# Side-chain swaps in a nanobody against a carboxymuconolactone decarboxylase-like protein

Target, a bacterial protein with a carboxymuconolactone decarboxylase-like domain: MTSHYLLNNLSAVPLESASEAQALILNQAKKQVGFIPNMYSNMVNLPALLDTYLHGYGLFRESSDLTPAEQEVVFLAISKANNCHYCMAAHSTLAANYSGVAEDVLTAIRGGDVINDTKLAALYAMAVEVNDSRGRPDAASVRTFLQAGYTELHLLAIILAVSVKVLSNYSNHLFNTEVDDVFATYKIT

Starting nanobody (VHH): QVQLVESGGGLVQPGGSLRLSCAASGSIYDLLAMGWYRQAPGEQRESVASMVFLIGDRYADSVKGRFTISRDNAKNTVALQMNSLKPEDTAVYYCHAEVLENGKLVHYWGQGTQVTVSS

Computed backbone of the complex, before any changes:
Amino acid sequence: MTSHYLLNNLSAVPLESASEAQALILNQAKKQVGFIPNMYSNMVNLPALLDTYLHGYGLFRESSDLTPAEQEVVFLAISKANNCHYCMAAHSTLAANYSGVAEDVLTAIRGGDVINDTKLAALYAMAVEVNDSRGRPDAASVRTFLQAGYTELHLLAIILAVSVKVLSNYSNHLFNTEVDDVFATYKIT
Amino acid sequence: QVQLVESGGGLVQPGGSLRLSCAASGSIYDLLAMGWYRQAPGEQRESVASMVFLIGDRYADSVKGRFTISRDNAKNTVALQMNSLKPEDTAVYYCHAEVLENGKLVHYWGQGTQVTVSS
């Protein structure tokens, strides 16, 4: 898929030329992450956008009651459904190296194939359906999700994840965000 | 070429506390994680606590609630606060960093610091 840069007057904000409000958020992100991802340098053109993203992202990681692997499956599901190449590269890197997503599961997600882990398949499917239906999943889909061992609170956590990934996926489309070198192994060409 | 320097090990009584520190220096690009592993005699090296880039802090079940990992913002320094220490925590503790180099995950290790919990 070819993404086009759609913004004529906004570009990545380097820390050296950031306004006071921009620098505050970028420095907080650098403190937590060790560098400033390309996505953040773009999003910070509107400081509230990046600030909201970072807050929601952290809450999802800490409060979703999902394992790290499950969290990555949810982010991958949404990002694949939204066709965000940047977030697919970033979350594939995290899935493969840190979150404990099995190699066959990650390969299936990236290729659009069947996920053989029944519980993760149900999670993946619910995340896609919540995203694509704009919050109106079919009753049968919800029943399958609950029967796989998830809860109604996990369904709300998926809504939180969708909100977080709309902030990142949509901004990445507008900026045609370049994949950072650290994520390059999983870059989609 | 990342270099890791640990400090803070020692001898402590059961129930006591220690704070380990690890400083990373050298060419630090694409740092993905920093943390602590430990190895008791005759056992496999195990993860104790780590700060994983973009995911957060992770702890072994055996140390949750007793150990706290933190980062010193001034440098690439990671600390491990160890409270309510038990004899089972006796081990050599290794600082560990993970870096992506040429698309491959590369591990860097410190020399280790001895922690001994004994009455």

The site is mostly helical. Target residues V33, F35, L94, Y98, V182 and F183 offer nonpolar surface, alongside charged R61, E62, E72 and D181. All structures and outcomes here are computed predictions, untested by experiment.

Numbering runs sequentially along each chain, without an antibody scheme. Swapped residues belong to the binder, and the partners they touch belong to the target. Each design is built on the reference, the best so far, beginning with the starting nanobody.

## L54M + E98V

Q: In CDR2, L54 sits against target V33, L94 and F183, and its backbone hydrogen-bonds to Y57. In CDR3, E98 touches and hydrogen-bonds to target Y98. Is binding gained or reduced with L54M + E98V?

A: Reduced, by prediction, with no reliable binding position. Valine cannot keep glutamate's hydrogen bond, a plausible cost, though flexible methionine may also contribute.

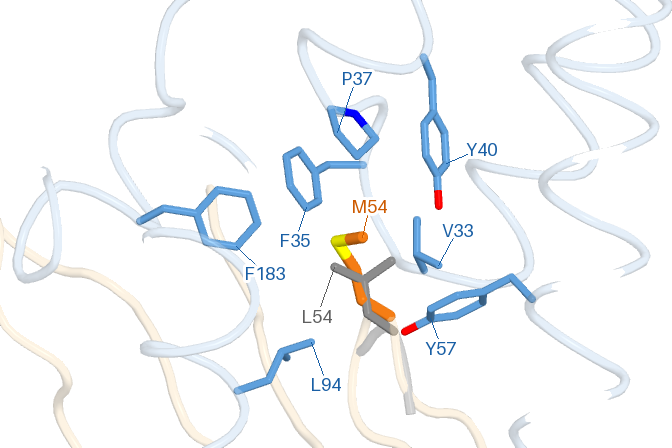
L54M near target V33, Y57, L94 and F183, with the old side chain gray, the new orange and target residues blue. Each close-up shows one of several predicted models, with close polar atoms joined by dashes; the discussion ignores those that don't recur across predictions.

## V52I + L100M

Q: V52 in CDR2 rests on target Y98, and L100 in CDR3 on V182. How does V52I + L100M stack up against the reference?

A: Ahead on predicted binding, so it becomes the reference. Both positions keep their partners, while binder I55 trades Y98 for R61 and binder R58 reaches P68. The reshaped nonpolar side chains may fit more snugly, but neither earns separate credit.

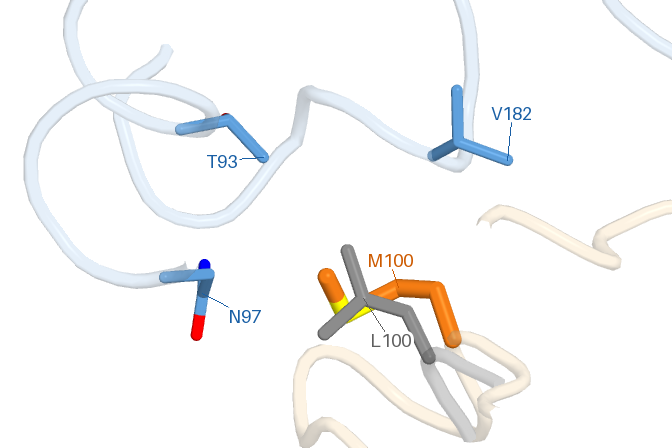
L100M beside target T93, N97 and V182.

## F53L + L105D

Q: F53 in CDR2 contacts target V33, and L105 in CDR3 lies against N97 and Y98. Any binding penalty from F53L + L105D?

A: Yes, a large predicted penalty, and the binder's placement becomes uncertain. Losing an aromatic ring and putting a charge against Y98 could each undermine nonpolar packing.

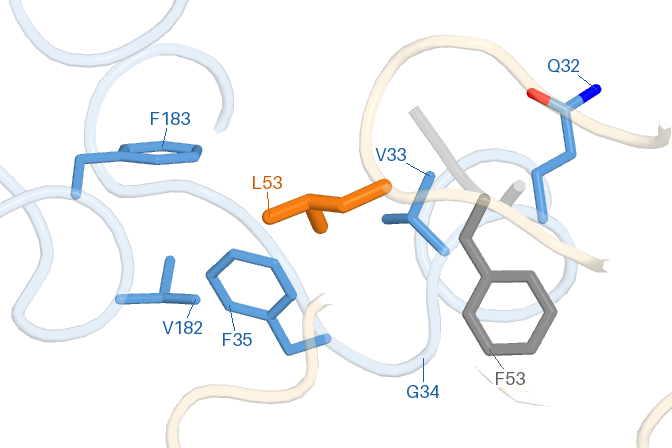
F53L near target V33, F35 and F183.

## F53Y + L54T

Q: F53 and L54 share target V33; L54 also touches L94 and F183 and bonds through its backbone to Y57. How should F53Y + L54T rank?

A: Far below the reference in predicted binding, without a dependable pose. Both swaps bring hydroxyls to a greasy patch, where shedding their water is probably costly.

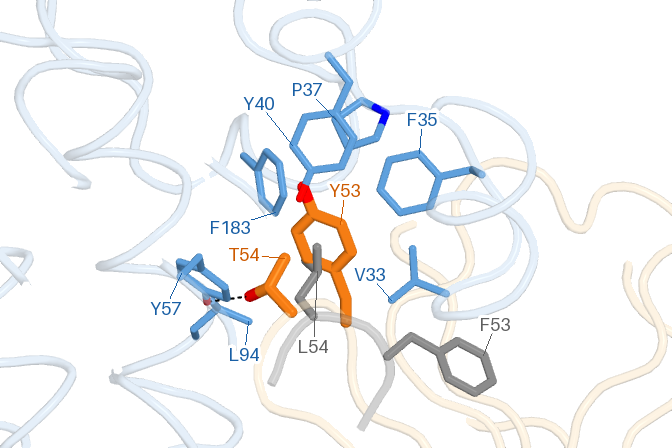
F53Y and L54T among target V33, F35, Y57, L94 and F183.

## D30T + A33L

Q: In CDR1, D30 touches target V182 and A33 touches Y98. Is D30T + A33L positive, negative or null for affinity?

A: Negative, the prediction suggests. Both keep their partners, but binder L54, I55 and R58 lose packing against F183, R61 and P68 respectively, although L54 gains a backbone hydrogen bond to R61. The bulkier leucine may nudge CDR2 out of place.

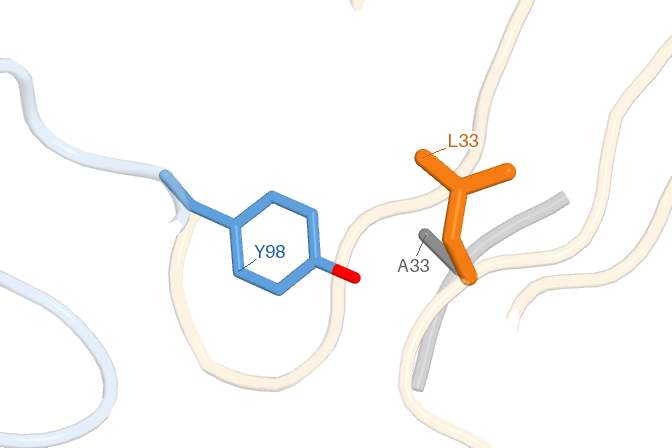
A33L beside target Y98.

## L31R + R58Q

Q: L31 in CDR1 grazes target V33. R58 in CDR2 leans on P68 and hydrogen-bonds to Y98's backbone. Is L31R + R58Q an improvement?

A: No, predicted binding takes a step backward. Binder R31 still only grazes V33, while Q58 brushes P68 and Y98 without the hydrogen bond. Glutamine may be too short, but packing also shifts elsewhere, leaving the cause uncertain.

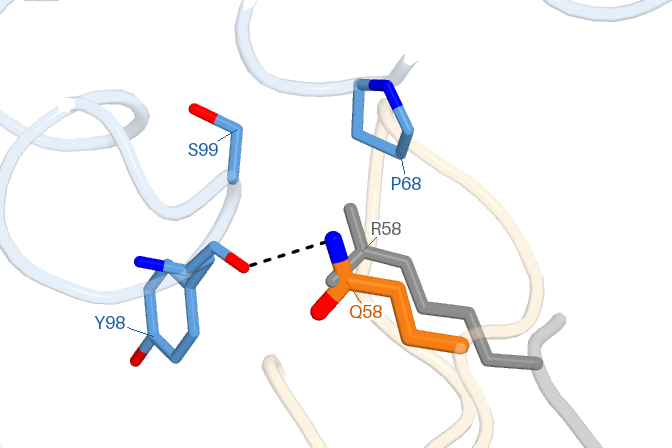
R58Q near target P68, Y98 and S99.

## I55D + E98W

Q: I55 in CDR2 nestles against target R61 and L94, while E98 touches and hydrogen-bonds to Y98. Is binding gained or reduced with I55D + E98W?

A: Greatly reduced in the prediction, and no convincing complex forms. Aspartate probably suits nonpolar L94 poorly, and tryptophan replaces a hydrogen-bond acceptor with a bulky ring.

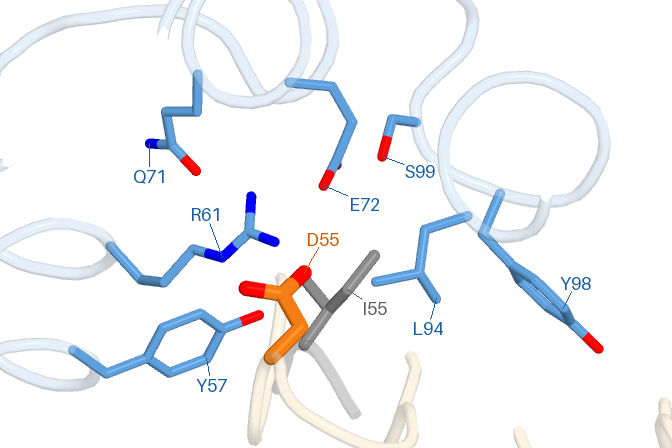
I55D among target R61, E72, L94 and Y98.

## I55Y + L105Y

Q: I55 meets target R61 and L94, and L105 meets N97 and Y98. How does I55Y + L105Y stack up against the reference?

A: Far behind on modelled binding, with no trustworthy placement. Either tyrosine could be too large for space that holds an aliphatic side chain.

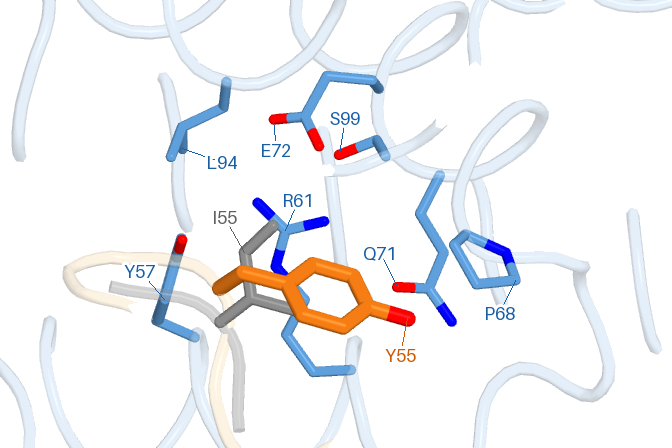
I55Y near target R61, P68, E72 and L94.

## R58F + M100Y

Q: R58 touches target P68 and bonds to Y98's backbone; M100 rests on V182. Any binding penalty from R58F + M100Y?

A: Yes, a heavy computed penalty, and the pose is unresolved. Phenylalanine cannot donate arginine's hydrogen bond, and its rigid ring or tyrosine's hydroxyl may be hard to accommodate.

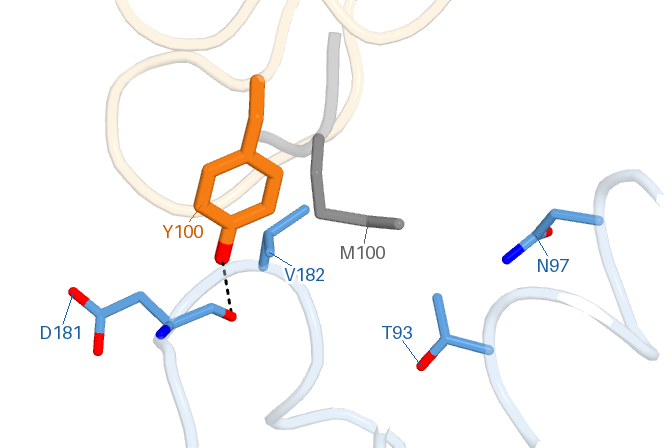
M100Y near target T93, N97, D181 and V182.

## F53S + I55Q

Q: F53 lies against target V33, and I55 against R61 and L94. How should F53S + I55Q rank?

A: Below the reference in predicted binding. S53 touches V33 and hydrogen-bonds to its backbone. Q55 keeps L94, loses R61 and hydrogen-bonds to E72 and S99, while binder L54 adds a backbone bond to R61. The new bonds apparently fail to repay the loss of nonpolar bulk, perhaps because they merely replace bonds to water.

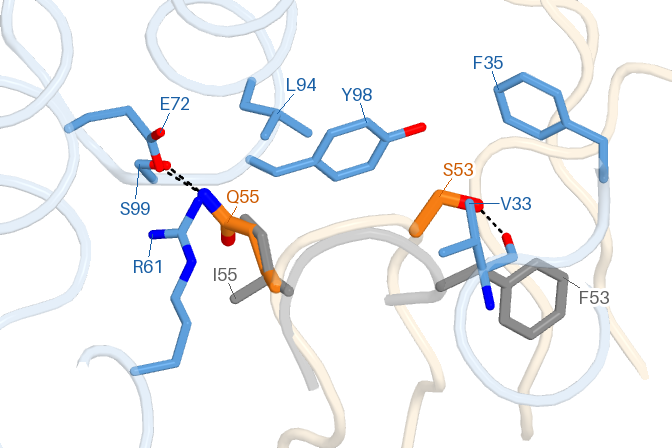
F53S and I55Q with target V33, R61, E72, L94 and S99.

## E98W + L105V

Q: E98 and L105 both touch target Y98; E98 also hydrogen-bonds to it, and L105 reaches N97. Is E98W + L105V positive, negative or null for affinity?

A: Strongly negative, as modelled, with no settled pose. This second setback involving E98W suggests that the glutamate matters, although the shorter valine could also weaken packing.

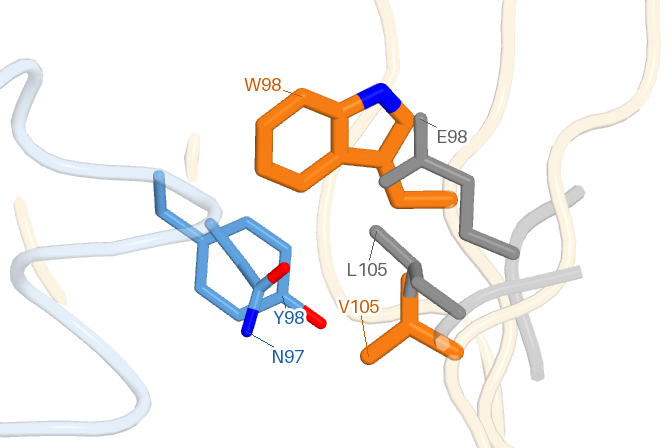
E98W and L105V beside target N97 and Y98.

## R58L + M100L

Q: R58 contacts target P68 and bonds to Y98's backbone, while M100 contacts V182. Is R58L + M100L an improvement?

A: No, predicted binding is on par, and the reference stays. L58 only skims P68 and Y98, and L100 keeps V182. Binder F53 gains F35, L94 and Y98, possibly offsetting the lost hydrogen bond and losses elsewhere. Arginine at 58 therefore seems dispensable in this setting.

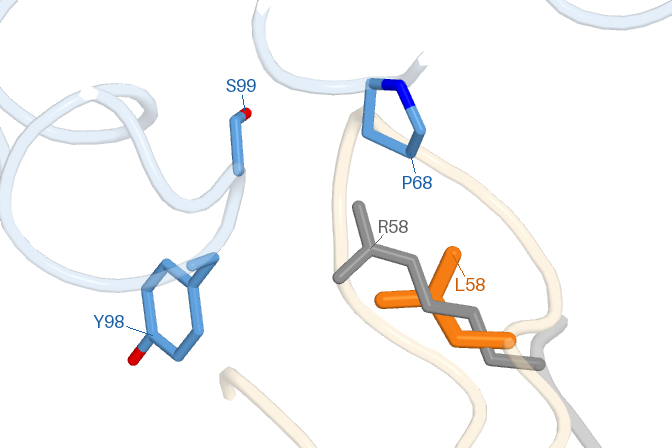
R58L near target P68, Y98 and S99.

## I55L + G56P

Q: I55 touches target R61 and L94, while its CDR2 neighbor G56 has no lasting partner. Is binding gained or reduced with I55L + G56P?

A: Gained, by prediction, and both swaps join the reference. L55 adds Y98 to its partners, and P56 lies against R61 and E62. Binder F53 gains F35 and F183, binder L54 trades F183 for packing against Y57, and binder R58 leaves P68. Proline may stiffen the loop while adding surface, and leucine preserves the nonpolar character at 55; their contributions cannot be separated.

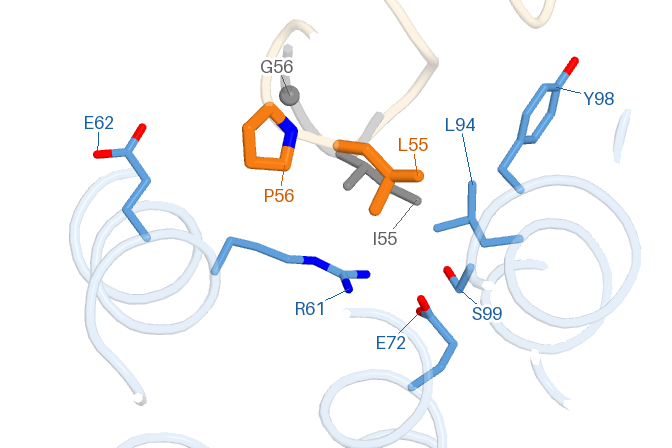
I55L and G56P with target R61, E62, L94 and Y98.

## F53E + E98I

Q: F53 now contacts target V33, F35, P37 and F183, and E98 still touches and bonds to Y98. How does F53E + E98I stack up against the reference?

A: Far behind on predicted binding, with no credible docking. A charge in the nonpolar patch and the loss of the acceptor for Y98 are both likely costs.

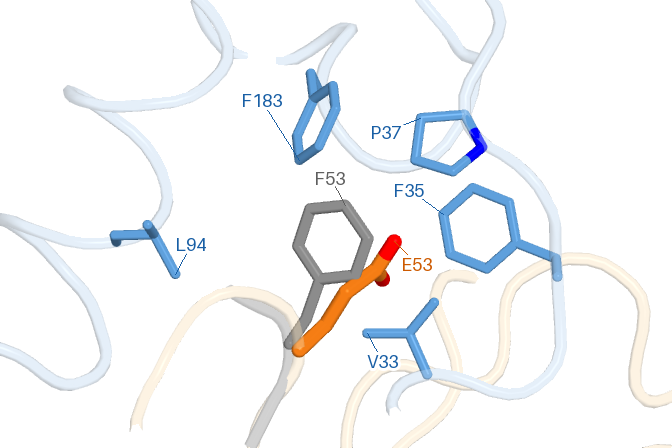
F53E, laid onto the earlier design's pose, near target V33, F35, P37 and F183.

## Y29W + A33S

Q: Y29 in CDR1 lightly brushes target K30 and F35, and A33 touches Y98. Any binding penalty from Y29W + A33S?

A: None predicted, and no bonus either, so neither swap is kept. W29 settles against target K30, G34 and F35, with a backbone-to-backbone hydrogen bond to G34, while S33 keeps Y98. The added contacts do not explain the level result.

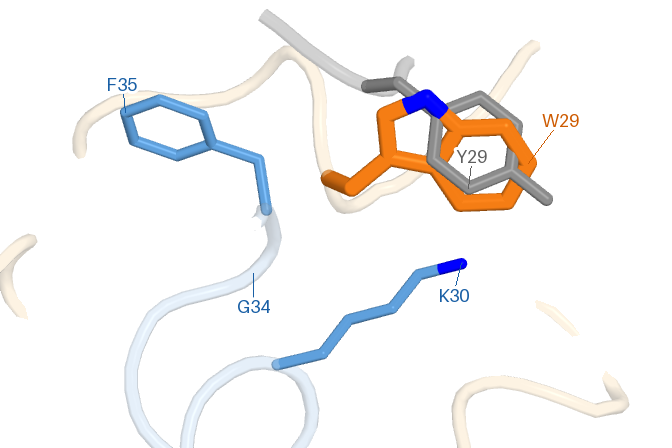
Y29W beside target K30, G34 and F35.

## L54V + M100L

Q: L54 touches target Y57 and L94, with a backbone bond to Y57. M100 now only skims T93, N97 and V182. How should L54V + M100L rank?

A: Below the reference in computed binding. V54 keeps the same partners and L100 sits closer against V182, so the contacts offer no clear explanation. The shorter valine may fill its space less well.

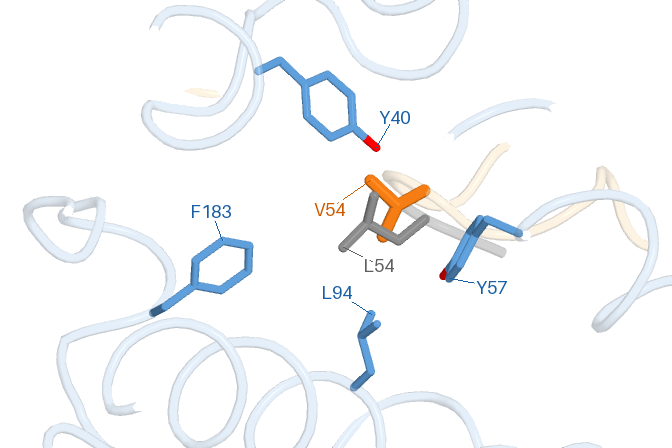
L54V among target Y40, Y57, L94 and F183.

## D30K + M100F

Q: D30 makes only glancing contact with target V182, as M100 does with T93, N97 and V182. Is D30K + M100F positive, negative or null for affinity?

A: Strongly positive, by prediction, and both swaps are kept. Binder K30 forms a salt bridge with D181 and lies against F35 and V182, while F100 covers D181 and V182. Binder Y29 gains a hydrogen bond to D181, amid packing shifts elsewhere. Replacing a negative charge with a positive one near D181 probably helps, as may the broad ring, but neither is tested alone.

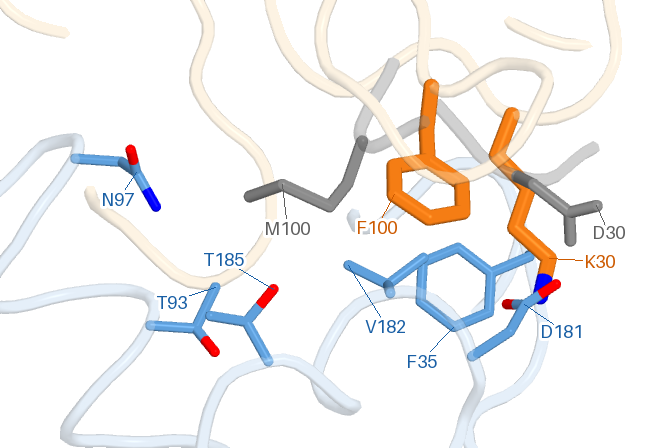
D30K and M100F with target F35, D181 and V182.

## The final design

The best design carries D30K + V52I + I55L + G56P + L100F relative to the start. It is predicted to bind far better, with a confidently modelled interface.

Final sequence: QVQLVESGGGLVQPGGSLRLSCAASGSIYKLLAMGWYRQAPGEQRESVASMIFLLPDRYADSVKGRFTISRDNAKNTVALQMNSLKPEDTAVYYCHAEVFENGKLVHYWGQGTQVTVSS

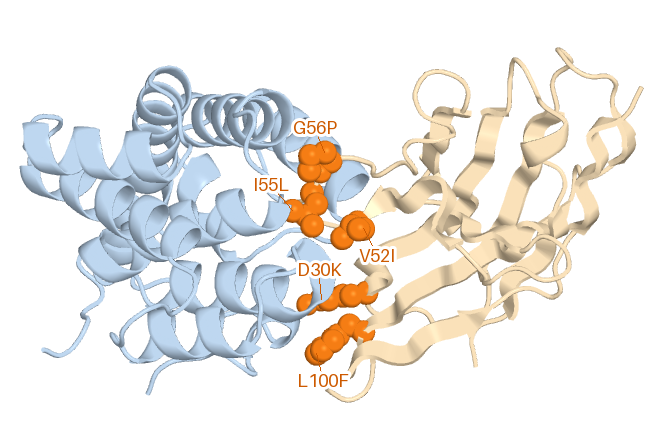
The final complex, with the target pale blue, the binder pale orange and side chains that differ from the start as orange spheres.

## What this target wants from a binder

The predictions favor a nonpolar CDR2 core: isoleucine at 52, phenylalanine at 53 and leucines at 54 and 55, together covering target V33, F35, L94, Y98, V182 and F183. Proline at 56 extends this surface over target R61 and E62.

Around that core, they favor lysine at binder position 30 with phenylalanine at 100, facing target D181 and V182, and glutamate at 98 to hydrogen-bond with target Y98. Binder R58 bonds to that tyrosine's backbone but appears more negotiable. Framework R71 and N73 bond to the backbone of target K31 and remain untested.

Because swaps come in pairs, advice on single positions is inference. The predictions discourage polar or charged side chains at binder positions 53 to 55, even when they add hydrogen bonds, as well as replacing binder E98 or L105 or adding bulk at 33.